User: The target is bacterial endoribonuclease L-PSP.

Target sequence: MRPVRLHAPDAPAPKGFYSPAVRIGNLIFTAGQLPLDPKTGECLRGSVEEQTDLVIRNIKALLETNGSSLEHVVKSTIFIRSTDQWDAVNKVYSRYFENTTPPARGIYCGLDINYGLDIEMEVVAAIAEPEE

Starting nanobody sequence: QLQLQESGPGLVKPSETLSLTCTVSGGSVSGIYYDWGWIRQPPGKGLEWIGHISFSGITFYNPSLENRVTISVDTSKNQFSLKLSSVTAADTAVYYCARVNYFTREFEHRGQGTLVTVSS

Structure prediction before any mutation:
């Protein structure tokens, strides 16, 4: 079984040597997602709440394009600039996952995030099982 | 063609709850990159942002109103709504619903507006 590079038609081109997401078997592994405008690649310089919201929107769009969803996320890994941002990030994150089986989660603090942004997030998700 | 239309009572008594609905046609309230919001214009004054709600139910309210405002989405009817409690004459305004740009936060595709008068 070999990995398959997945499609990300509404995201900016990768700014490095990596895939936007990769599937192996029934699991999808996303690259780290930043709070970038999916149309222009422009950085969202808003509050950490606004940045978290956009990051999770970008993850949701990527998953749904590839046969998955936030309900199928099994692992969330979140990188933030400061522990002082934990509660703000957690509030937005929890709203997106409150009606799901909560994913396994790691939040890691004290990091320089690329472009001076406040958050980067990646997930592992399962493919949604087809009906029947 | 996306269209938004406000509906609800045009007259509300003081201390009661103002309740408005925005019906969306030509698009879906469930789009990942679309937010939905309310603004108002009191007589002789500029536009005032009330708040907006993301497709996922995350709300952002004007701090001056946040104790009295609730914005919600009904995906089954393709609608979103405003409730403003404990109204006074100061809440008399033309109320508009709109799509909110998720990145710029600008209000797009504003409805025609509906006058709500708060009066005894």
């Amino acid at each position: 079984m070999r990995p398959v590079r997945l499609h990300a038609p509404d995201a900016p081109a990768p700014k490095g040597f990596y895939s936007p997401a990769v599937r192996i078997g029934n699991l999808i592994f996303t690259a780290g997602q930043l709070p970038l405008d999916p149309k222009t690649g422009e950085c969202l310089r808003g509050s950490v709440e606004e940045q978290t919201d956009l990051v999770i929107r970008n993850i949701k769009a990527l998953l749904e394009t590839n046969g998955s969803s936030l309900e199928h996320v099994v692992k969330s890994t979140i990188f933030i600039r400061s522990t002082d941002q934990w509660d703000a990030v957690n509030k937005v994150y929890s709203r997106y996952f409150e009606n799901t089986t909560p994913p396994a989660r790691g939040i890691y603090c004290g990091l320089d995030i690329n472009y001076g942004l406040d958050i980067e997030m990646e997930v592992v998700a399962a493919i949604a099982e087809p009906e029947e | 063609q996306l269209q938004l239309q406000e509906s609800g009572p045009g007259l509300v008594k003081p201390s009661e709850t103002l309740s408005l609905t925005c019906t969306v046609s030509g698009g879906s309230v469930s789009g990942i990159y679309y937010d939905w919001g309310w603004i108002r214009q009191p007589p002789g004054k500029g536009l005032e942002w009330i708040g907006h709600i993301s497709f996922s139910g995350i709300t952002f309210y004007n701090p001056s109103l946040e104790n009295r405002v609730t914005i919600s989405v009904d995906t089954s009817k393709n609608q979103f709504s405003l409730k403003l409690s404990s109204v006074t004459a100061a809440d008399t305004a033309v109320y508009y619903c709109a799509r909110v740009n998720y990145f710029t936060r600008e209000f797009e595709h504003r409805g025609q507006g509906t006058l709500v008068t708060v009066s005894s």

All structures and changes in binding here are predictions, not measurements.

What happens with I32T, Y33W and F103M together in the binder?

Advisor: On the target, I32 touches R57, K60 and A61, Y33 hydrogen-bonds to N58 and the R57 backbone, and F103 lies against D37, E42, C43, L44 and L54. Predicted binding is greatly reduced. The mutant has no reliable placement, and the three effects cannot be separated here.

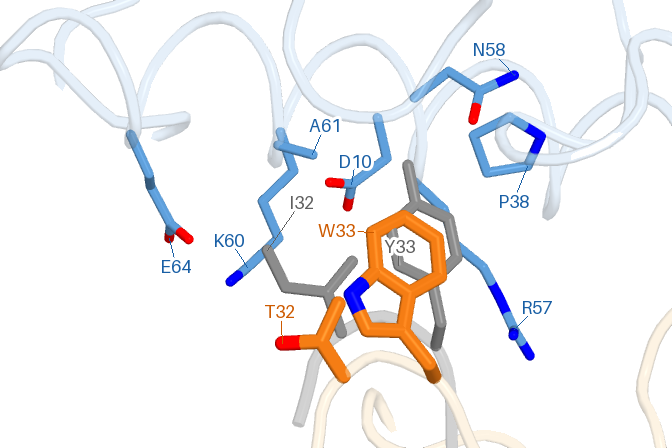
Binder mutations Y33W and I32T near target R57, N58, K60 and A61, with old side chains gray, new ones orange and target residues blue. Dashes in these pictures mark polar contacts in a single prediction; the text goes by what most predictions agree on, which may be fewer bonds.

User: What about Y33W and F103M with G57E?

Advisor: Besides the same two aromatic residues, this changes a glycine whose backbone hydrogen-bonds to target R95. The combination is predicted to destabilize the complex severely. Its geometry is too uncertain to show which contacts suffer.

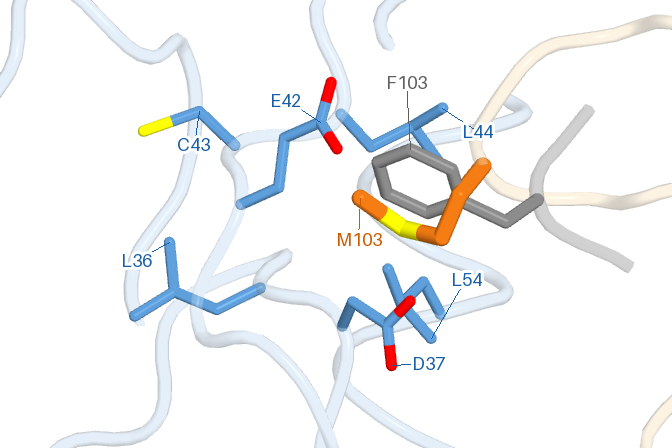
Binder mutation F103M beside target L36, D37, L44 and L54.

User: And F103I alone?

Advisor: The CDR3 phenylalanine covers the patch around target C43, L44 and L54. With isoleucine, predicted binding is sharply reduced. No dependable structure emerges, but a smaller, branched side chain probably cannot replace the broad ring, despite being hydrophobic.

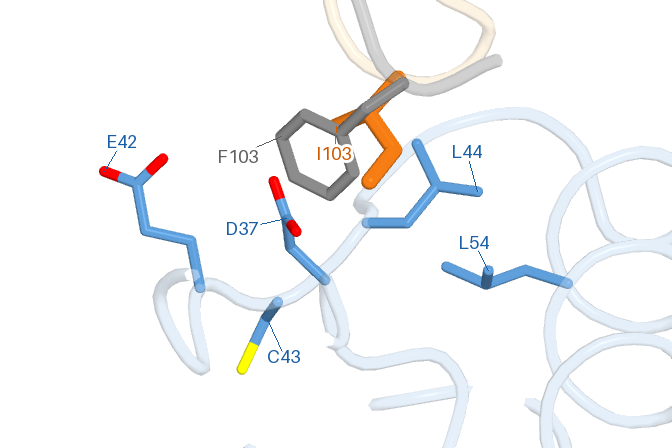
Binder mutation F103I beside target C43, L44 and L54.

User: How does I58W fare?

Advisor: I58, in CDR2, rests against R95 and Y96 on a target helix. Tryptophan is predicted to destabilize the complex greatly. Its contacts are unresolved, though the indole may be too bulky for this spot.

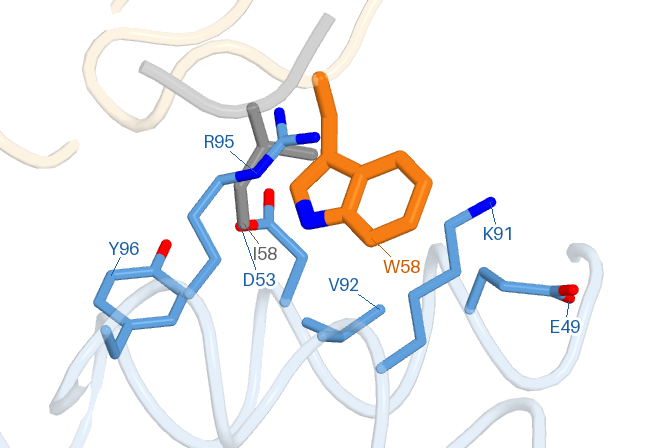
Binder mutation I58W near target D53, V92, R95 and Y96.

User: What if I32K, Y33H and I58M are combined?

Advisor: I32 and Y33 meet the target helix carrying R57 and A61, while I58 meets the one carrying R95. Predicted binding is much reduced, with no trustworthy arrangement of the chains. Lysine near target R57 and K60 could be repelled, but any of the mutations might be responsible.

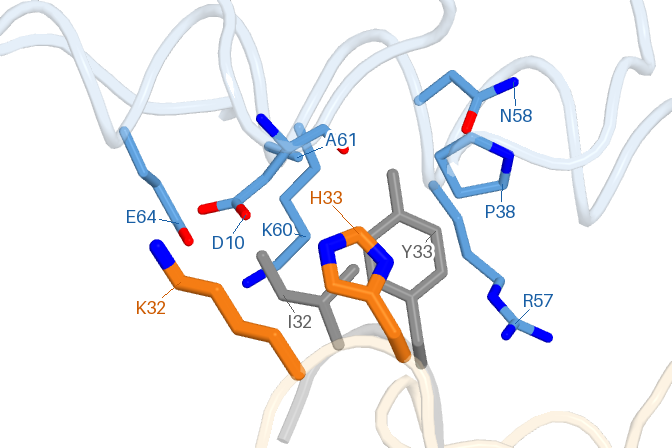
Binder mutations Y33H and I32K near target R57, N58, K60 and A61.

User: What does R105Y do?

Advisor: Binder R105 forms a salt bridge with target E50, although it also lies near the positive target R57. The mutation is predicted to destabilize the complex strongly. The tyrosine cannot be placed with confidence, but the salt bridge plausibly matters more than any relief from repulsion.

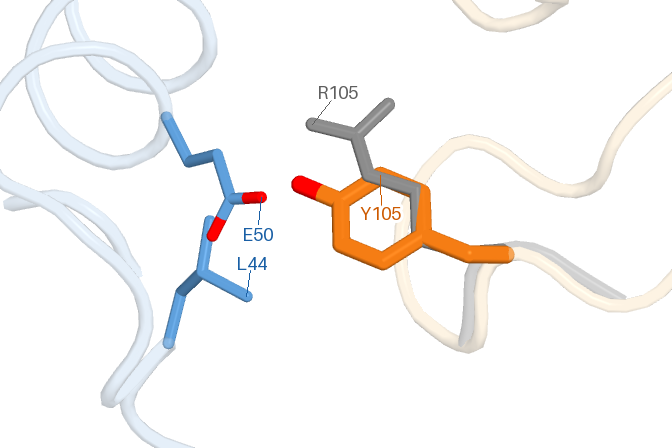
Binder mutation R105Y beside target L44 and E50.

User: And Y34R?

Advisor: Y34, in CDR1, only grazes target R57. Predicted binding is heavily reduced, and there are no reliable contacts to explain it. One possibility is that added positive charge is unwelcome near that arginine.

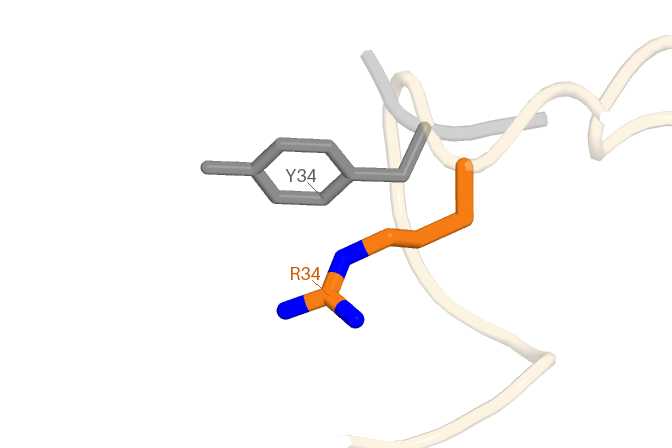
Binder mutation Y34R, with no target residue close enough to draw.

User: What about F103M by itself?

Advisor: This again replaces the ring lying on target C43, L44 and L54. Methionine alone is predicted to destabilize the complex greatly, leaving the binding mode uncertain. As neither a flexible nor a branched side chain substitutes, the patch seems to prefer a flat aromatic face.

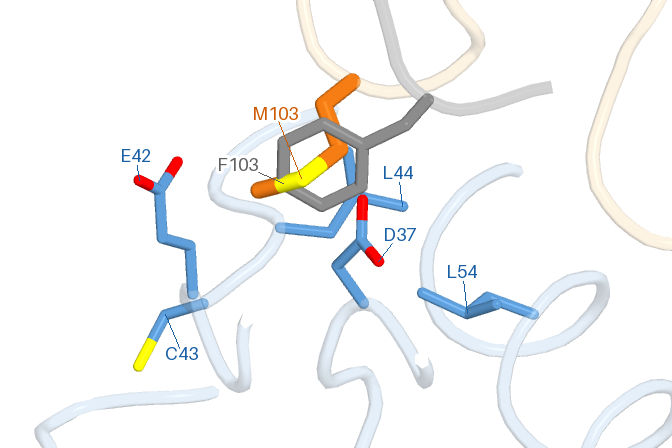
Binder mutation F103M near target D37, E42, C43, L44 and L54.

User: Suppose F103M comes with I32T and E106S?

Advisor: F103 and I32 contact the target around L44 and K60 respectively, while E106 has no consistent partner. Predicted binding is reduced, so the starting sequence remains the working design. Without a credible structure, it is unclear why the loss is milder than with F103M alone.

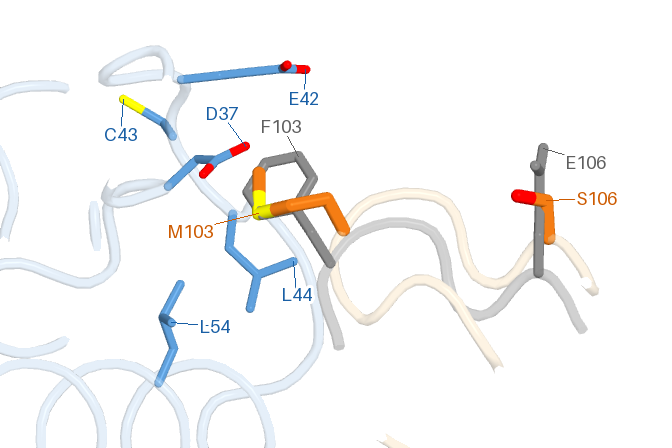
Binder mutations F103M and E106S, with target C43, L44 and L54.

User: What happens with S56G?

Advisor: S56, in CDR2, leans on target Y96. Glycine is predicted to stabilize the complex, and this mutant becomes the working design. The G56 backbone hydrogen-bonds to target R95 and Y96. Nearby, binder S54 gains a hydrogen bond to target D53, and binder I58 trades contact with Y96 for D53. Glycine's backbone freedom probably lets the loop settle against both helices.

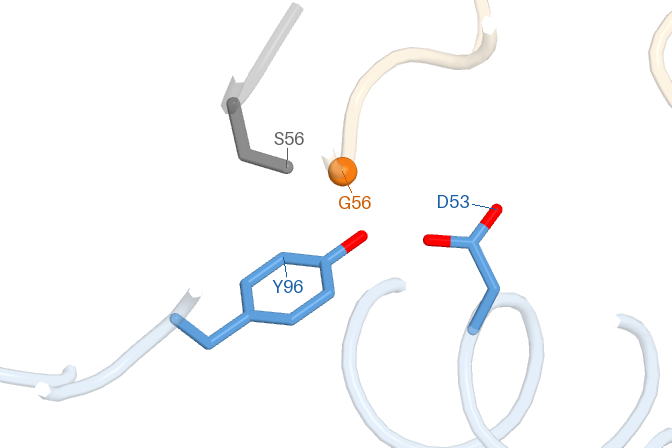
Binder mutation S56G near target D53 and Y96.

User: How about adding Y34E, G57Q and F60Y?

Advisor: Y34 brushes target R57, the G57 backbone bonds to target R95, and F60 touches target E50. Predicted binding is improved, and all three join S56G in the working design.

Y60 keeps the E50 contact and adds a hydrogen bond to target D53. Q57 retains the backbone bond and also rests against R95, while E34 has no persistent contact. Elsewhere, binder Y33 gains a bond to the target R57 backbone, and binder R105 gains packing against E50. The new hydroxyl and the glutamine may both help, but no mutation is tested alone.

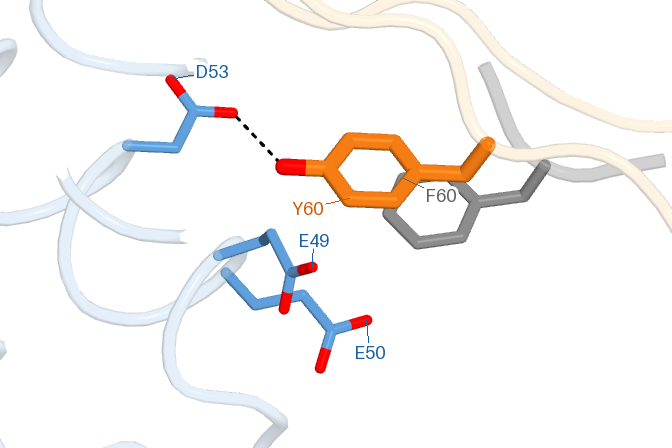
Binder mutation F60Y beside target E49, E50 and D53.

User: What does I32Q do on that background?

Advisor: I32 sits against target R57, K60 and A61. Glutamine leaves predicted binding far lower, with no well-defined complex. Alanine and the hydrocarbon stems of arginine and lysine likely suit a nonpolar partner better than an amide.

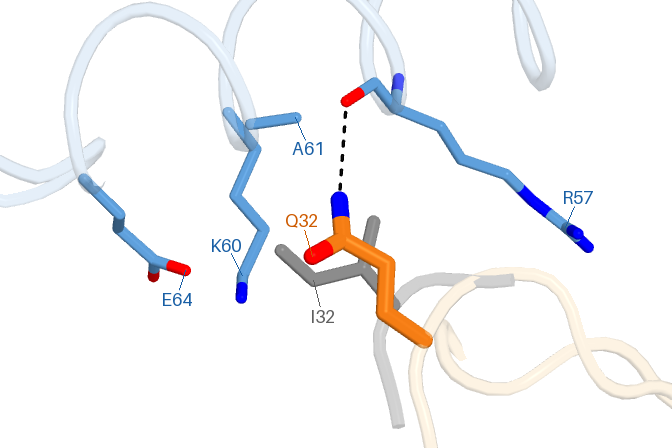
Binder mutation I32Q near target R57, K60, A61 and E64.

User: And S54Y?

Advisor: S54 hydrogen-bonds to target D53 in the working design. The change is predicted to destabilize the complex substantially. Tyrosine touches target D53 and R57 but lacks that bond. Binder I58 also loses contact with target D53 and V92, and binder Y60 with target E50, suggesting that the large ring pushes its neighbors away.

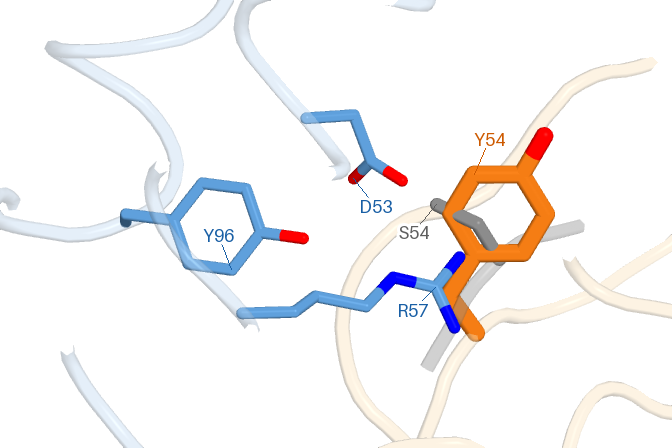
Binder mutation S54Y beside target D53, R57 and Y96.

User: How does Y102I turn out?

Advisor: Y102, in CDR3, hydrogen-bonds to target D37 and contacts D37, P38 and L54. Isoleucine is predicted to stabilize the complex and is carried into the working design. It exchanges those contacts for one with target L44. Binder F103 now reaches target L36 and binder Y60 reaches target E49, while binder R105 loses its packing against E50 but keeps the salt bridge. A compact hydrophobic residue may let the surrounding interface fit better, outweighing the lost hydrogen bond.

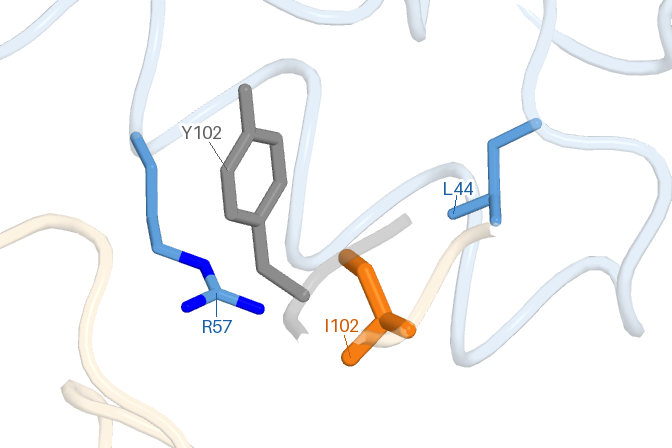
Binder mutation Y102I near target L44 and R57, with the old binder laid onto the new pose.

User: What about G56I?

Advisor: The G56 backbone hydrogen-bonds to target Y96. With isoleucine, predicted binding is greatly reduced, so glycine stays. I56 touches Y96 and bonds through its backbone to target R95, and binder F103 gains contact with target P38. However, binder S54 and I58 lose their hold on target D53, and binder Y60 leaves target E49. Like serine, isoleucine seems to prevent the loop arrangement that glycine allows.

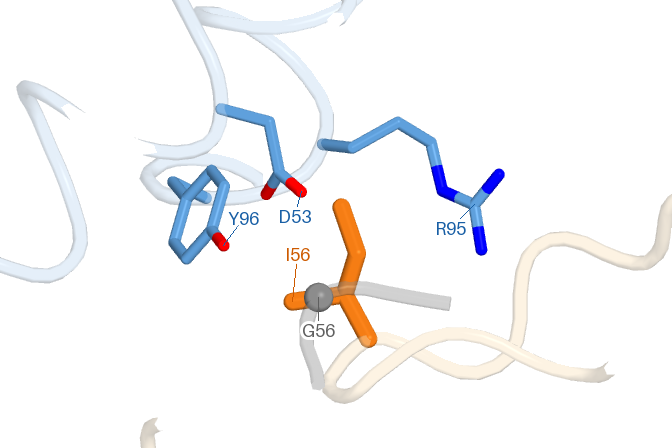
Binder mutation G56I near target D53, R95 and Y96.

User: Which design is best overall?

Advisor: The one carrying Y34E, S56G, G57Q, F60Y and Y102I. Its predicted binding is greatly improved over the start, and its interface is modelled with confidence.

Final sequence: QLQLQESGPGLVKPSETLSLTCTVSGGSVSGIYEDWGWIRQPPGKGLEWIGHISFGQITYYNPSLENRVTISVDTSKNQFSLKLSSVTAADTAVYYCARVNIFTREFEHRGQGTLVTVSS

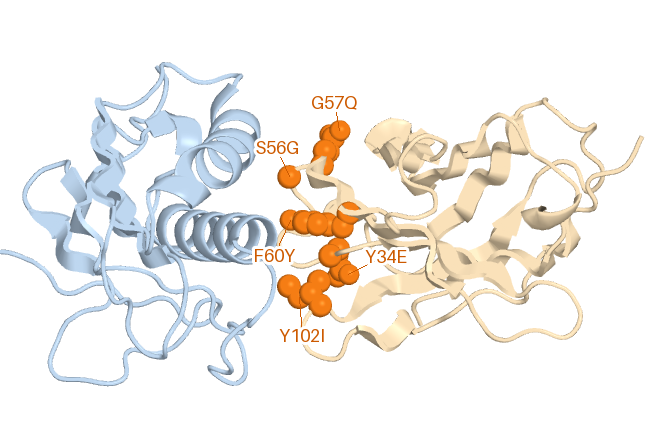
The whole final complex, with the target pale blue, the binder pale orange and side chains that differ from the start as orange spheres.

User: What does this target want from a binder?

Advisor: In CDR1, the predictions favor nonpolar I32 against target R57, K60 and A61. Alongside it, Y33 hydrogen-bonds to target N58 and D35 forms a salt bridge with target R57, though neither is varied alone.

In CDR2, they favor glycine at 56, with small S54 and the Y60 hydroxyl bonding to target D53. F55, Q57 and medium-sized I58 cover the target helix bearing V92, R95 and Y96.

In CDR3, they favor compact, hydrophobic I102 and aromatic F103 around target L44, with positive R105 opposite target E50.

They disfavor bulky side chains at binder positions 54, 56 and 58, a polar residue at 32, arginine at 34, and losing either the ring at 103 or the charge at 105.